A minibinder against a basic surface of an ATP-dependent zinc protease

The binder covered a patch of loops and strand segments where lysines and arginines lay among exposed hydrophobic side chains. This surface belonged to an ATP-dependent zinc protease from the PVC group of bacteria, or possibly one domain of it. All structures and outcomes described here were computed, and none was measured at the bench.

Target sequence: MKEEKSKKPQILIGWTESVDFPEWNIRDVKAKVDTGARTSALHVENPEKLPNGIVRFFVVLSRKNPDNRIEIHAPIVKEARVRSSTGKYTTRCFVKTRIRIGPVEKEIELSLVSREKMIFRMLLGRKALEKDFIVDVSKKHVMGKKAYMKDKKINP

Starting binder, 89 residues: MREHFERLRELHKAFMSDRGERSLFEFQEQITFIEEAYDFDKYPEVKGKLDKLKSLLLDYHDEGEEKYFMQIKATFSQLMDAYERMINQ

A model of the two together, with the target as the first chain:
Amino acid sequence: MKEEKSKKPQILIGWTESVDFPEWNIRDVKAKVDTGARTSALHVENPEKLPNGIVRFFVVLSRKNPDNRIEIHAPIVKEARVRSSTGKYTTRCFVKTRIRIGPVEKEIELSLVSREKMIFRMLLGRKALEKDFIVDVSKKHVMGKKAYMKDKKINP
Amino acid sequence: MREHFERLRELHKAFMSDRGERSLFEFQEQITFIEEAYDFDKYPEVKGKLDKLKSLLLDYHDEGEEKYFMQIKATFSQLMDAYERMINQ
């Protein structure tokens, strides 16, 4: 009985998954696994530092209806220079929040990025994945209920 | 610059071949890379086609309609024509 509790089970996920943010009442954010990044990133709009160590930003829920968005105020846990794929540095705010992927709920750190027209509004970095997930790069939405494409058999 | 547009052509070809979500993502990421690496303010045709391609790729991803796929194909051809004009000035 005790042996199974001493080893945390890892959950299989695909290279894309649906992510919920319970503390922000946001569901079904499409995320891509990004093992090239240590820290996860979330696309946000209009991030603004407030005087009291808070960043205010918006998460758009529908690309077709941009007014359908949620305003969030979150404590800034750090600011750091982050290197893009082109080698350029930008300064980004980092926040912490709980996420849920399938049966797993955990606190992660997120860098806030502002990019237009991105297919994946969230990237899951190594720190979000380690200890909890094993990634099968040949599959997607293993955990997602939104995925009518979940477990859809792609003919080999 | 030339090598990055050559990679873009390769990624476009891959997406045209399989229409998959991964190839679509890789194609759009190369567009973003090119937009971030270079300044096209003086070349509105190139800048406009890059932006239009990103929008069409989103529409295709969201809706899956053949009209967007066909517009991606046409817009990419127009981009490469504009690019060739830019580098031959």

The binder's second and third helices met the target loop running from Lys117 to Phe120. On the second, Glu21 paired with target Lys30 and Lys140, while Leu24 and Phe25 covered hydrophobic parts of the loop. On the third, Asp51, Asp62 and Glu63 paired with target Lys117, Arg63 and Lys64, respectively. Each candidate was made from, and compared with, the best design so far, called the parent sequence.

With leucine in place of Arg22, isoleucine in place of Leu24, tryptophan in place of Gln28 and leucine in place of His61, the binder's predicted engagement was severely impaired. Arg22 and Gln28 had hydrogen-bonded to the target backbone and His61 to target Lys30, while Leu24 had rested on target Ile119. The candidate could not be placed reliably, and no single mutation could be blamed.

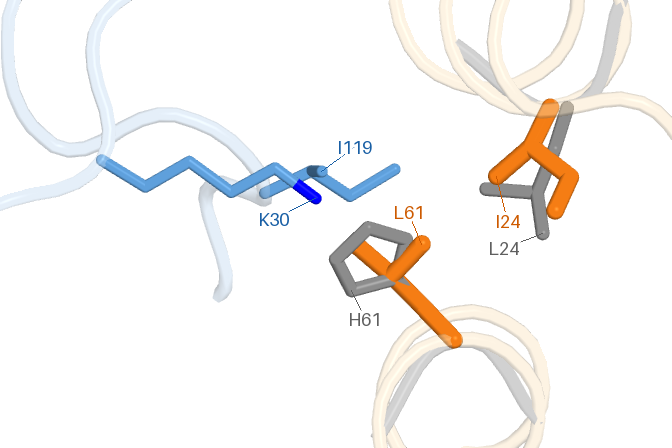
Leucine in place of His61 and isoleucine in place of Leu24, overlaid on the parent pose, with old side chains gray, new ones orange and target Lys30 and Ile119 blue. These views use one predicted model apiece and draw its polar contacts as dashes; the text goes by what most predictions agree on, which may be fewer bonds.

With serine in place of Asp51, the binder was predicted to grip about as well as before. A salt bridge to target Lys117 became a hydrogen bond, suggesting that a neutral polar partner sufficed. The parent sequence was retained, as after every tie.

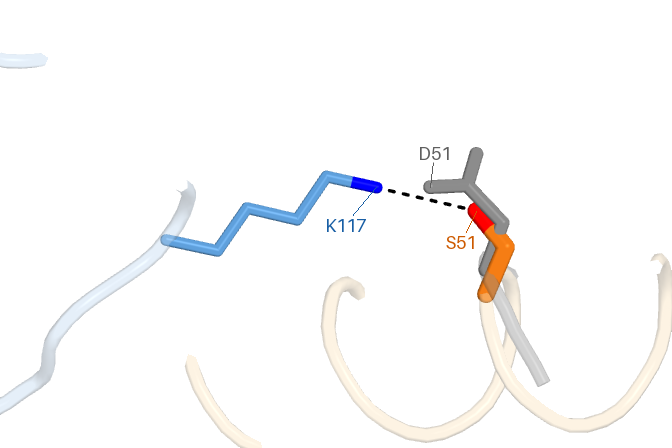
Serine in place of Asp51, with target Lys117.

Phenylalanine in place of Leu58 left computed binding essentially unchanged. The ring stayed against target Arg63 and Lys117 but exchanged Ile119 for Met118. Binder Asp51, Lys54 and Ser55 lost their hold on target Lys117, which may have offset any benefit from the larger side chain.

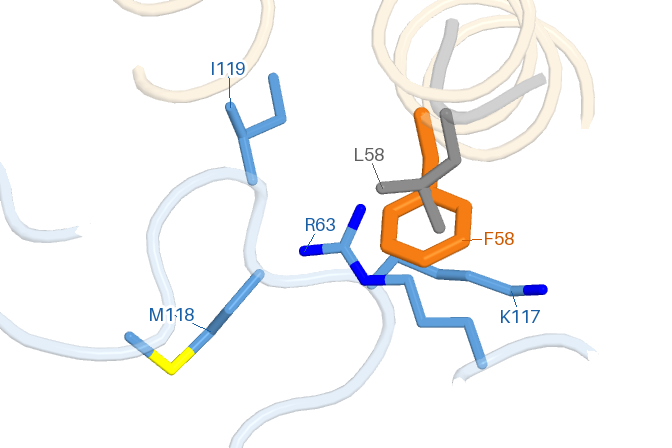
Phenylalanine in place of Leu58, with target Arg63, Lys117, Met118 and Ile119.

With tyrosine in place of Phe33, the modelled grip neither tightened nor loosened. Either ring lay against target Ser85 and Thr86, and the added hydroxyl found no new partner.

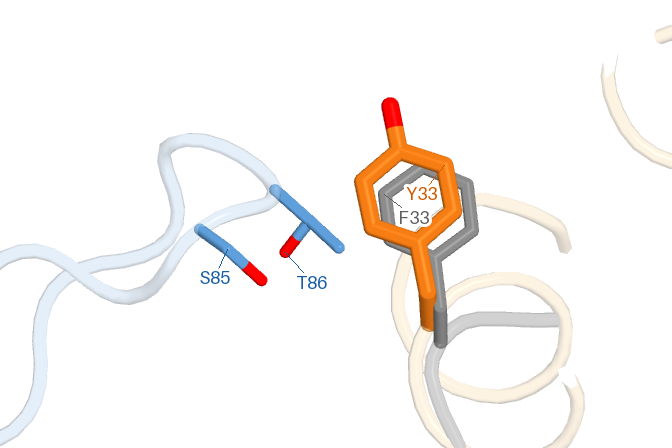
Tyrosine in place of Phe33, with target Ser85 and Thr86.

A candidate with aspartate in place of Glu29, valine in place of Phe33, leucine in place of Lys54 and methionine in place of Leu58 showed a large loss of predicted affinity. Glu29 had lacked a steady partner, Phe33 had covered target Ser85 and Thr86, and Lys54 and Leu58 had both leaned on target Lys117. No dependable complex emerged to explain the loss.

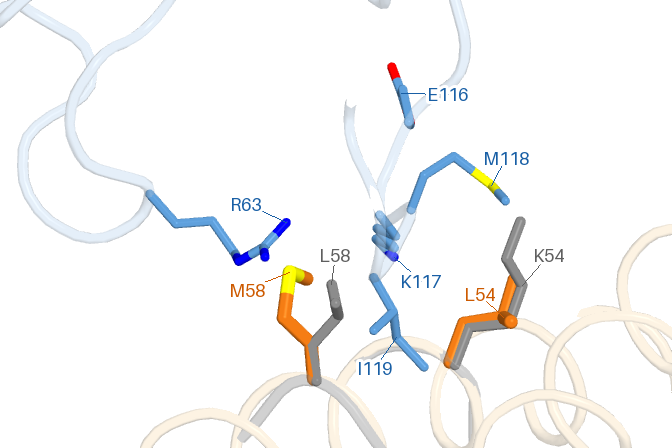
Methionine in place of Leu58 and leucine in place of Lys54, overlaid on the parent pose near target Arg63, Lys117 and Ile119.

Alanine in place of Asp62 was predicted to reduce affinity. A methyl group could not replace the salt bridge to target Arg63, and the binder's placement became uncertain. This part of the third helix probably helped to anchor it.

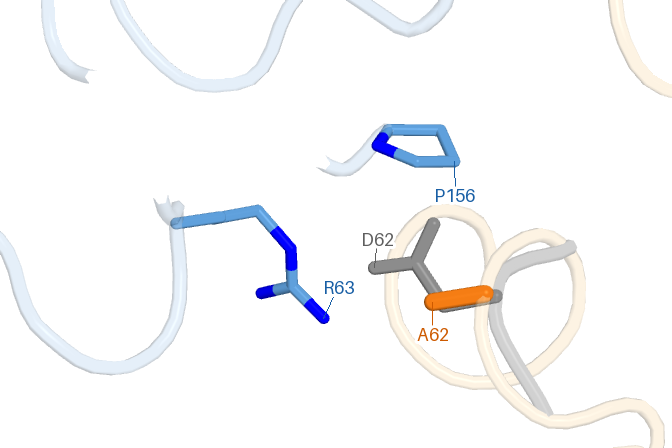
Alanine in place of Asp62, with target Arg63 and Pro156.

When the binder took on serine in place of Thr32, its predicted engagement was enhanced. The threonine, on the second helix, had made no steady contact, and serine only grazed target Met118. Nearby, however, binder Phe25 and Gln28 settled against that methionine, and Gln28 traded packing against target Ile119 for a hydrogen bond to its backbone. Binder Glu21 lost contact with target Phe120. Removing a methyl group may have let the helix fit the loop better. This candidate became the parent sequence.

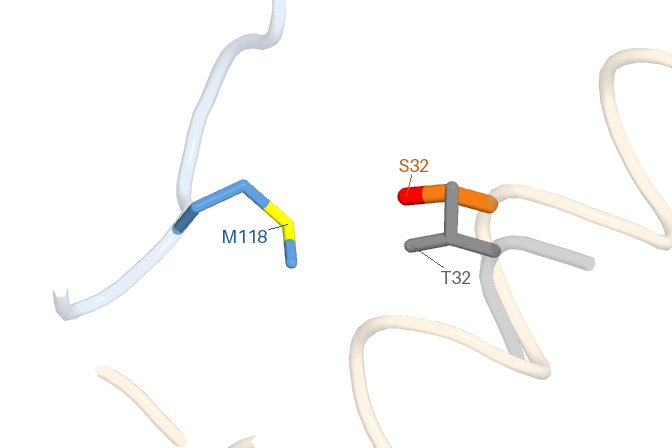
Serine in place of Thr32, with target Met118.

With valine in place of Gln28, the binder was expected to grip less well. The glutamine had hydrogen-bonded to the backbone of target Lys117 and Ile119 and touched Met118, whereas valine merely rested against Ile119. Binder Phe25 also left target Met118, although Glu21 regained target Phe120. Hydrophobic contact apparently could not replace an amide that bound the loop's main chain.

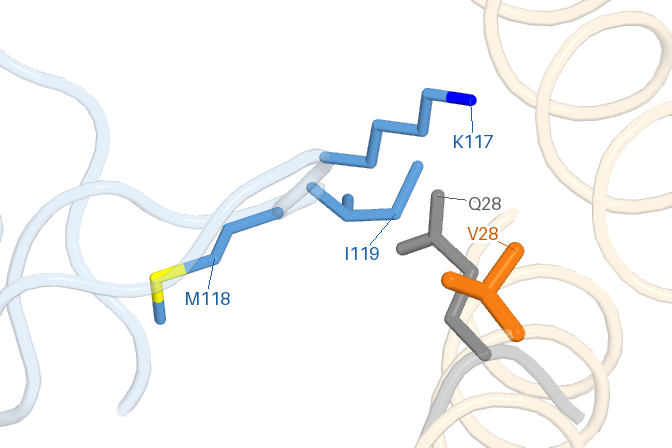
Valine in place of Gln28, with target Lys117, Met118 and Ile119.

Tyrosine in place of Glu21, valine in place of Arg22, isoleucine in place of Phe25 and tyrosine in place of Asp59 together greatly weakened computed binding. The mutations removed salt bridges from Glu21 to target Lys30 and Lys140 and from Asp59 to target Arg63. Lost charge pairing was a plausible cause, but no reliable pose was available to confirm it.

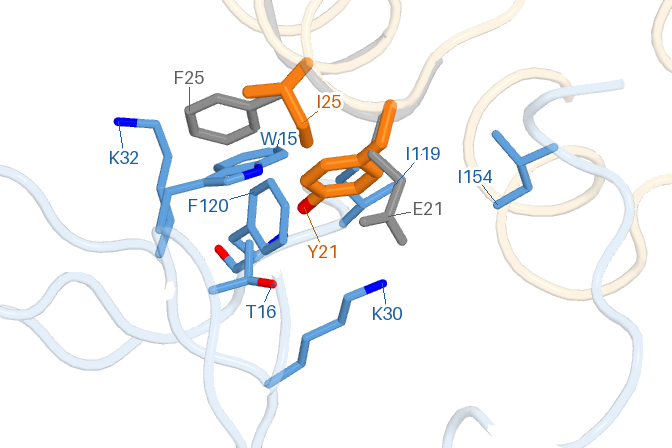
Tyrosine in place of Glu21 and isoleucine in place of Phe25, overlaid on the parent pose near target Trp15, Lys30, Lys32 and Phe120.

With tyrosine in place of both Arg22 and Phe25, aspartate in place of Glu29 and proline in place of Asp62, the modelled grip loosened sharply. In the parent sequence, Arg22 had touched target Trp15, Phe25 had covered the hydrophobic loop, and Glu29 and Asp62 had paired with target Arg115 and Arg63. Proline might also have distorted the third helix, but the candidate's placement was too uncertain to separate these effects.

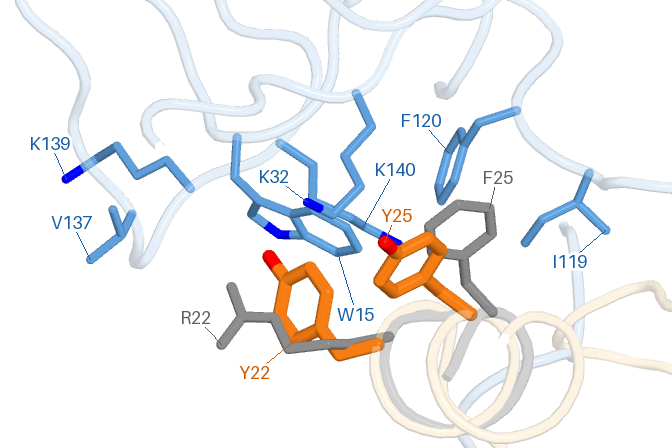
Tyrosine in place of Phe25 and Arg22, overlaid on the parent pose near target Trp15, Lys32, Phe120 and Val137.

Aspartate in place of Phe25 brought a gain in predicted affinity. The ring had touched target Lys32, Met118, Ile119, Phe120 and Leu123. Aspartate kept only Lys32 and Phe120 but formed a salt bridge to the lysine, as binder Glu29 now did too. Binder Ser32 closed on target Met118, and Glu21 on target Phe120. Pairing with the lysine seemed worth more than broad hydrophobic cover, and the mutation was carried forward.

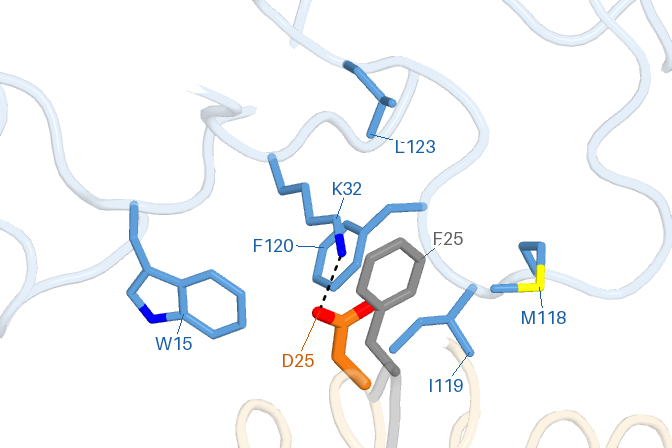
Aspartate in place of Phe25, with target Lys32, Met118, Ile119, Phe120 and Leu123.

Valine in place of Leu58 was neutral for predicted affinity. The shorter side chain kept its contacts with target Arg63 and Lys117 and gave up an apparently dispensable one with Ile119.

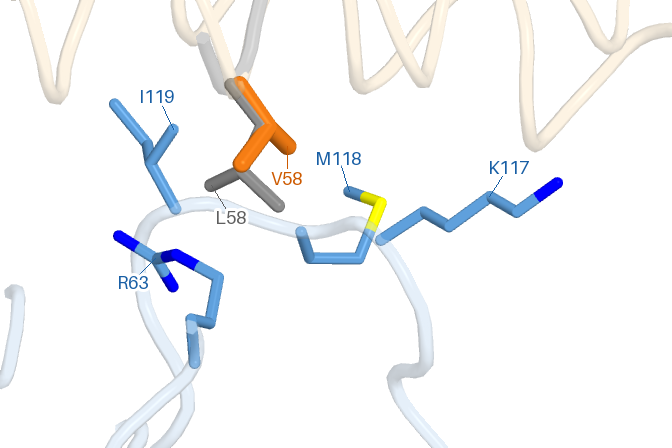
Valine in place of Leu58, with target Arg63, Lys117 and Ile119.

When the binder took on tyrosine in place of Asp62, its expected engagement was preserved. The salt bridge gave way to packing against target Arg63 and Pro156, while binder Asp59 and Glu63 paired with the arginine. This compensation may explain why tyrosine was tolerated where alanine, in an earlier parent sequence, was not.

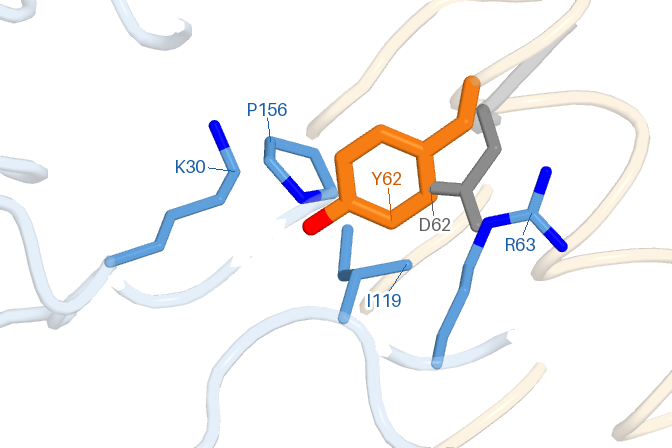
Tyrosine in place of Asp62, with target Arg63 and Pro156.

With serine in place of Asp51, now in the newer parent sequence, the binder was predicted to hold about equally well. A hydrogen bond to target Lys117 again stood in for the salt bridge.

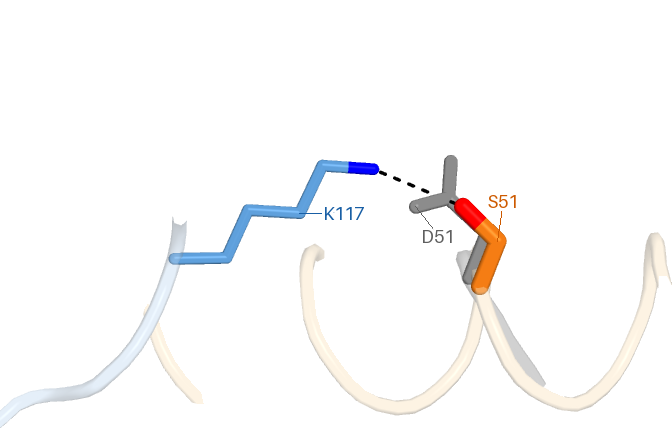
Serine in place of Asp51, with target Lys117.

Threonine in place of Ala37 left computed binding much the same. Alanine had sat against target Thr86, whereas the branched threonine only brushed Ser85 and Thr86. Binder Glu36 lost its hydrogen bond to target Ser84 and its packing against Thr86, at no evident cost.

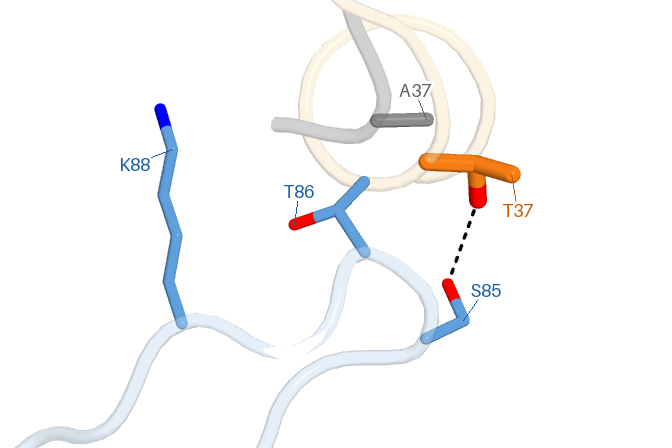
Threonine in place of Ala37, with target Ser85, Thr86 and Lys88.

With leucine in place of Phe27, asparagine in place of Gln28, glutamine in place of Leu57 and valine in place of Leu58, the modelled grip tightened. The shorter amide at position 28 kept the backbone hydrogen bonds and the contact with target Met118, and added packing against Ile119. Position 27 still had no steady target contact, Gln57 newly grazed target Ile119, and Val58 withdrew from it. Binder Glu63 gained packing against target Lys64. Valine alone had been neutral, so the gain presumably needed at least one of the other mutations. All four were carried forward.

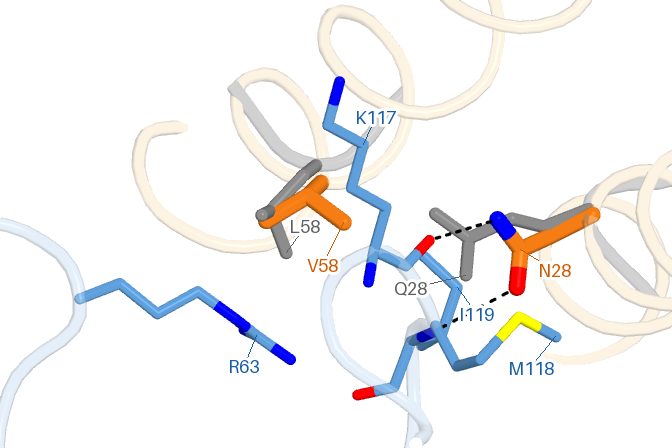
Asparagine in place of Gln28 and valine in place of Leu58, with target Arg63, Lys117, Met118 and Ile119.

Serine in place of Phe33 gave predicted affinity on a par with the parent sequence. The ring's contacts with target Ser85 and Thr86 vanished, as did those of binder Glu36 with target Ser84 and Thr86, suggesting that this region contributed little.

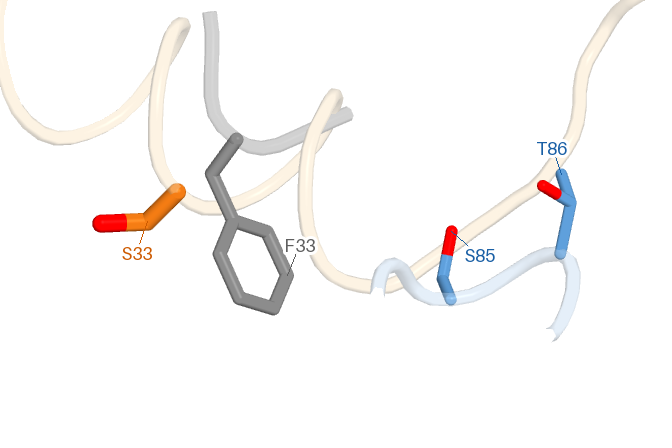
Serine in place of Phe33, with target Ser85 and Thr86.

The best design therefore carried Asp25, Leu27, Asn28, Ser32, Gln57 and Val58. It was predicted to bind far better than the starting design, with a confidently modelled interface.

Final sequence: MREHFERLRELHKAFMSDRGERSLDELNEQISFIEEAYDFDKYPEVKGKLDKLKSLQVDYHDEGEEKYFMQIKATFSQLMDAYERMINQ

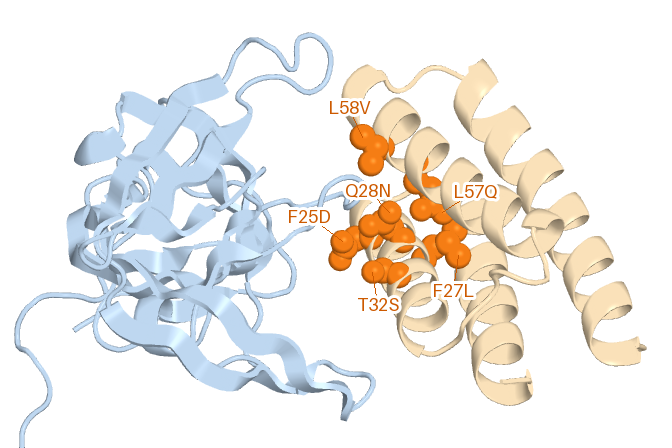
The final complex, with the target pale blue, the binder pale orange and side chains that differ from the start as orange spheres.

Overall, the predictions favored a second helix fitted closely to the target loop from Lys117 to Phe120. That meant an amide at binder position 28 to hydrogen-bond to the backbone, a small serine at 32 beside target Met118, and aspartate at 25 to pair with target Lys32. Position 62 appeared to need a side chain able to engage target Arg63, by charge or by aromatic packing. Binder Glu21, Arg22, Leu24, Glu29 and His61 remained in the interface, though none was tested alone, while positions 33, 37, 51 and 58 tolerated the single mutations tried. The predictions disfavored valine at 28, alanine at 62, and combinations that stripped several polar contacts from this basic surface.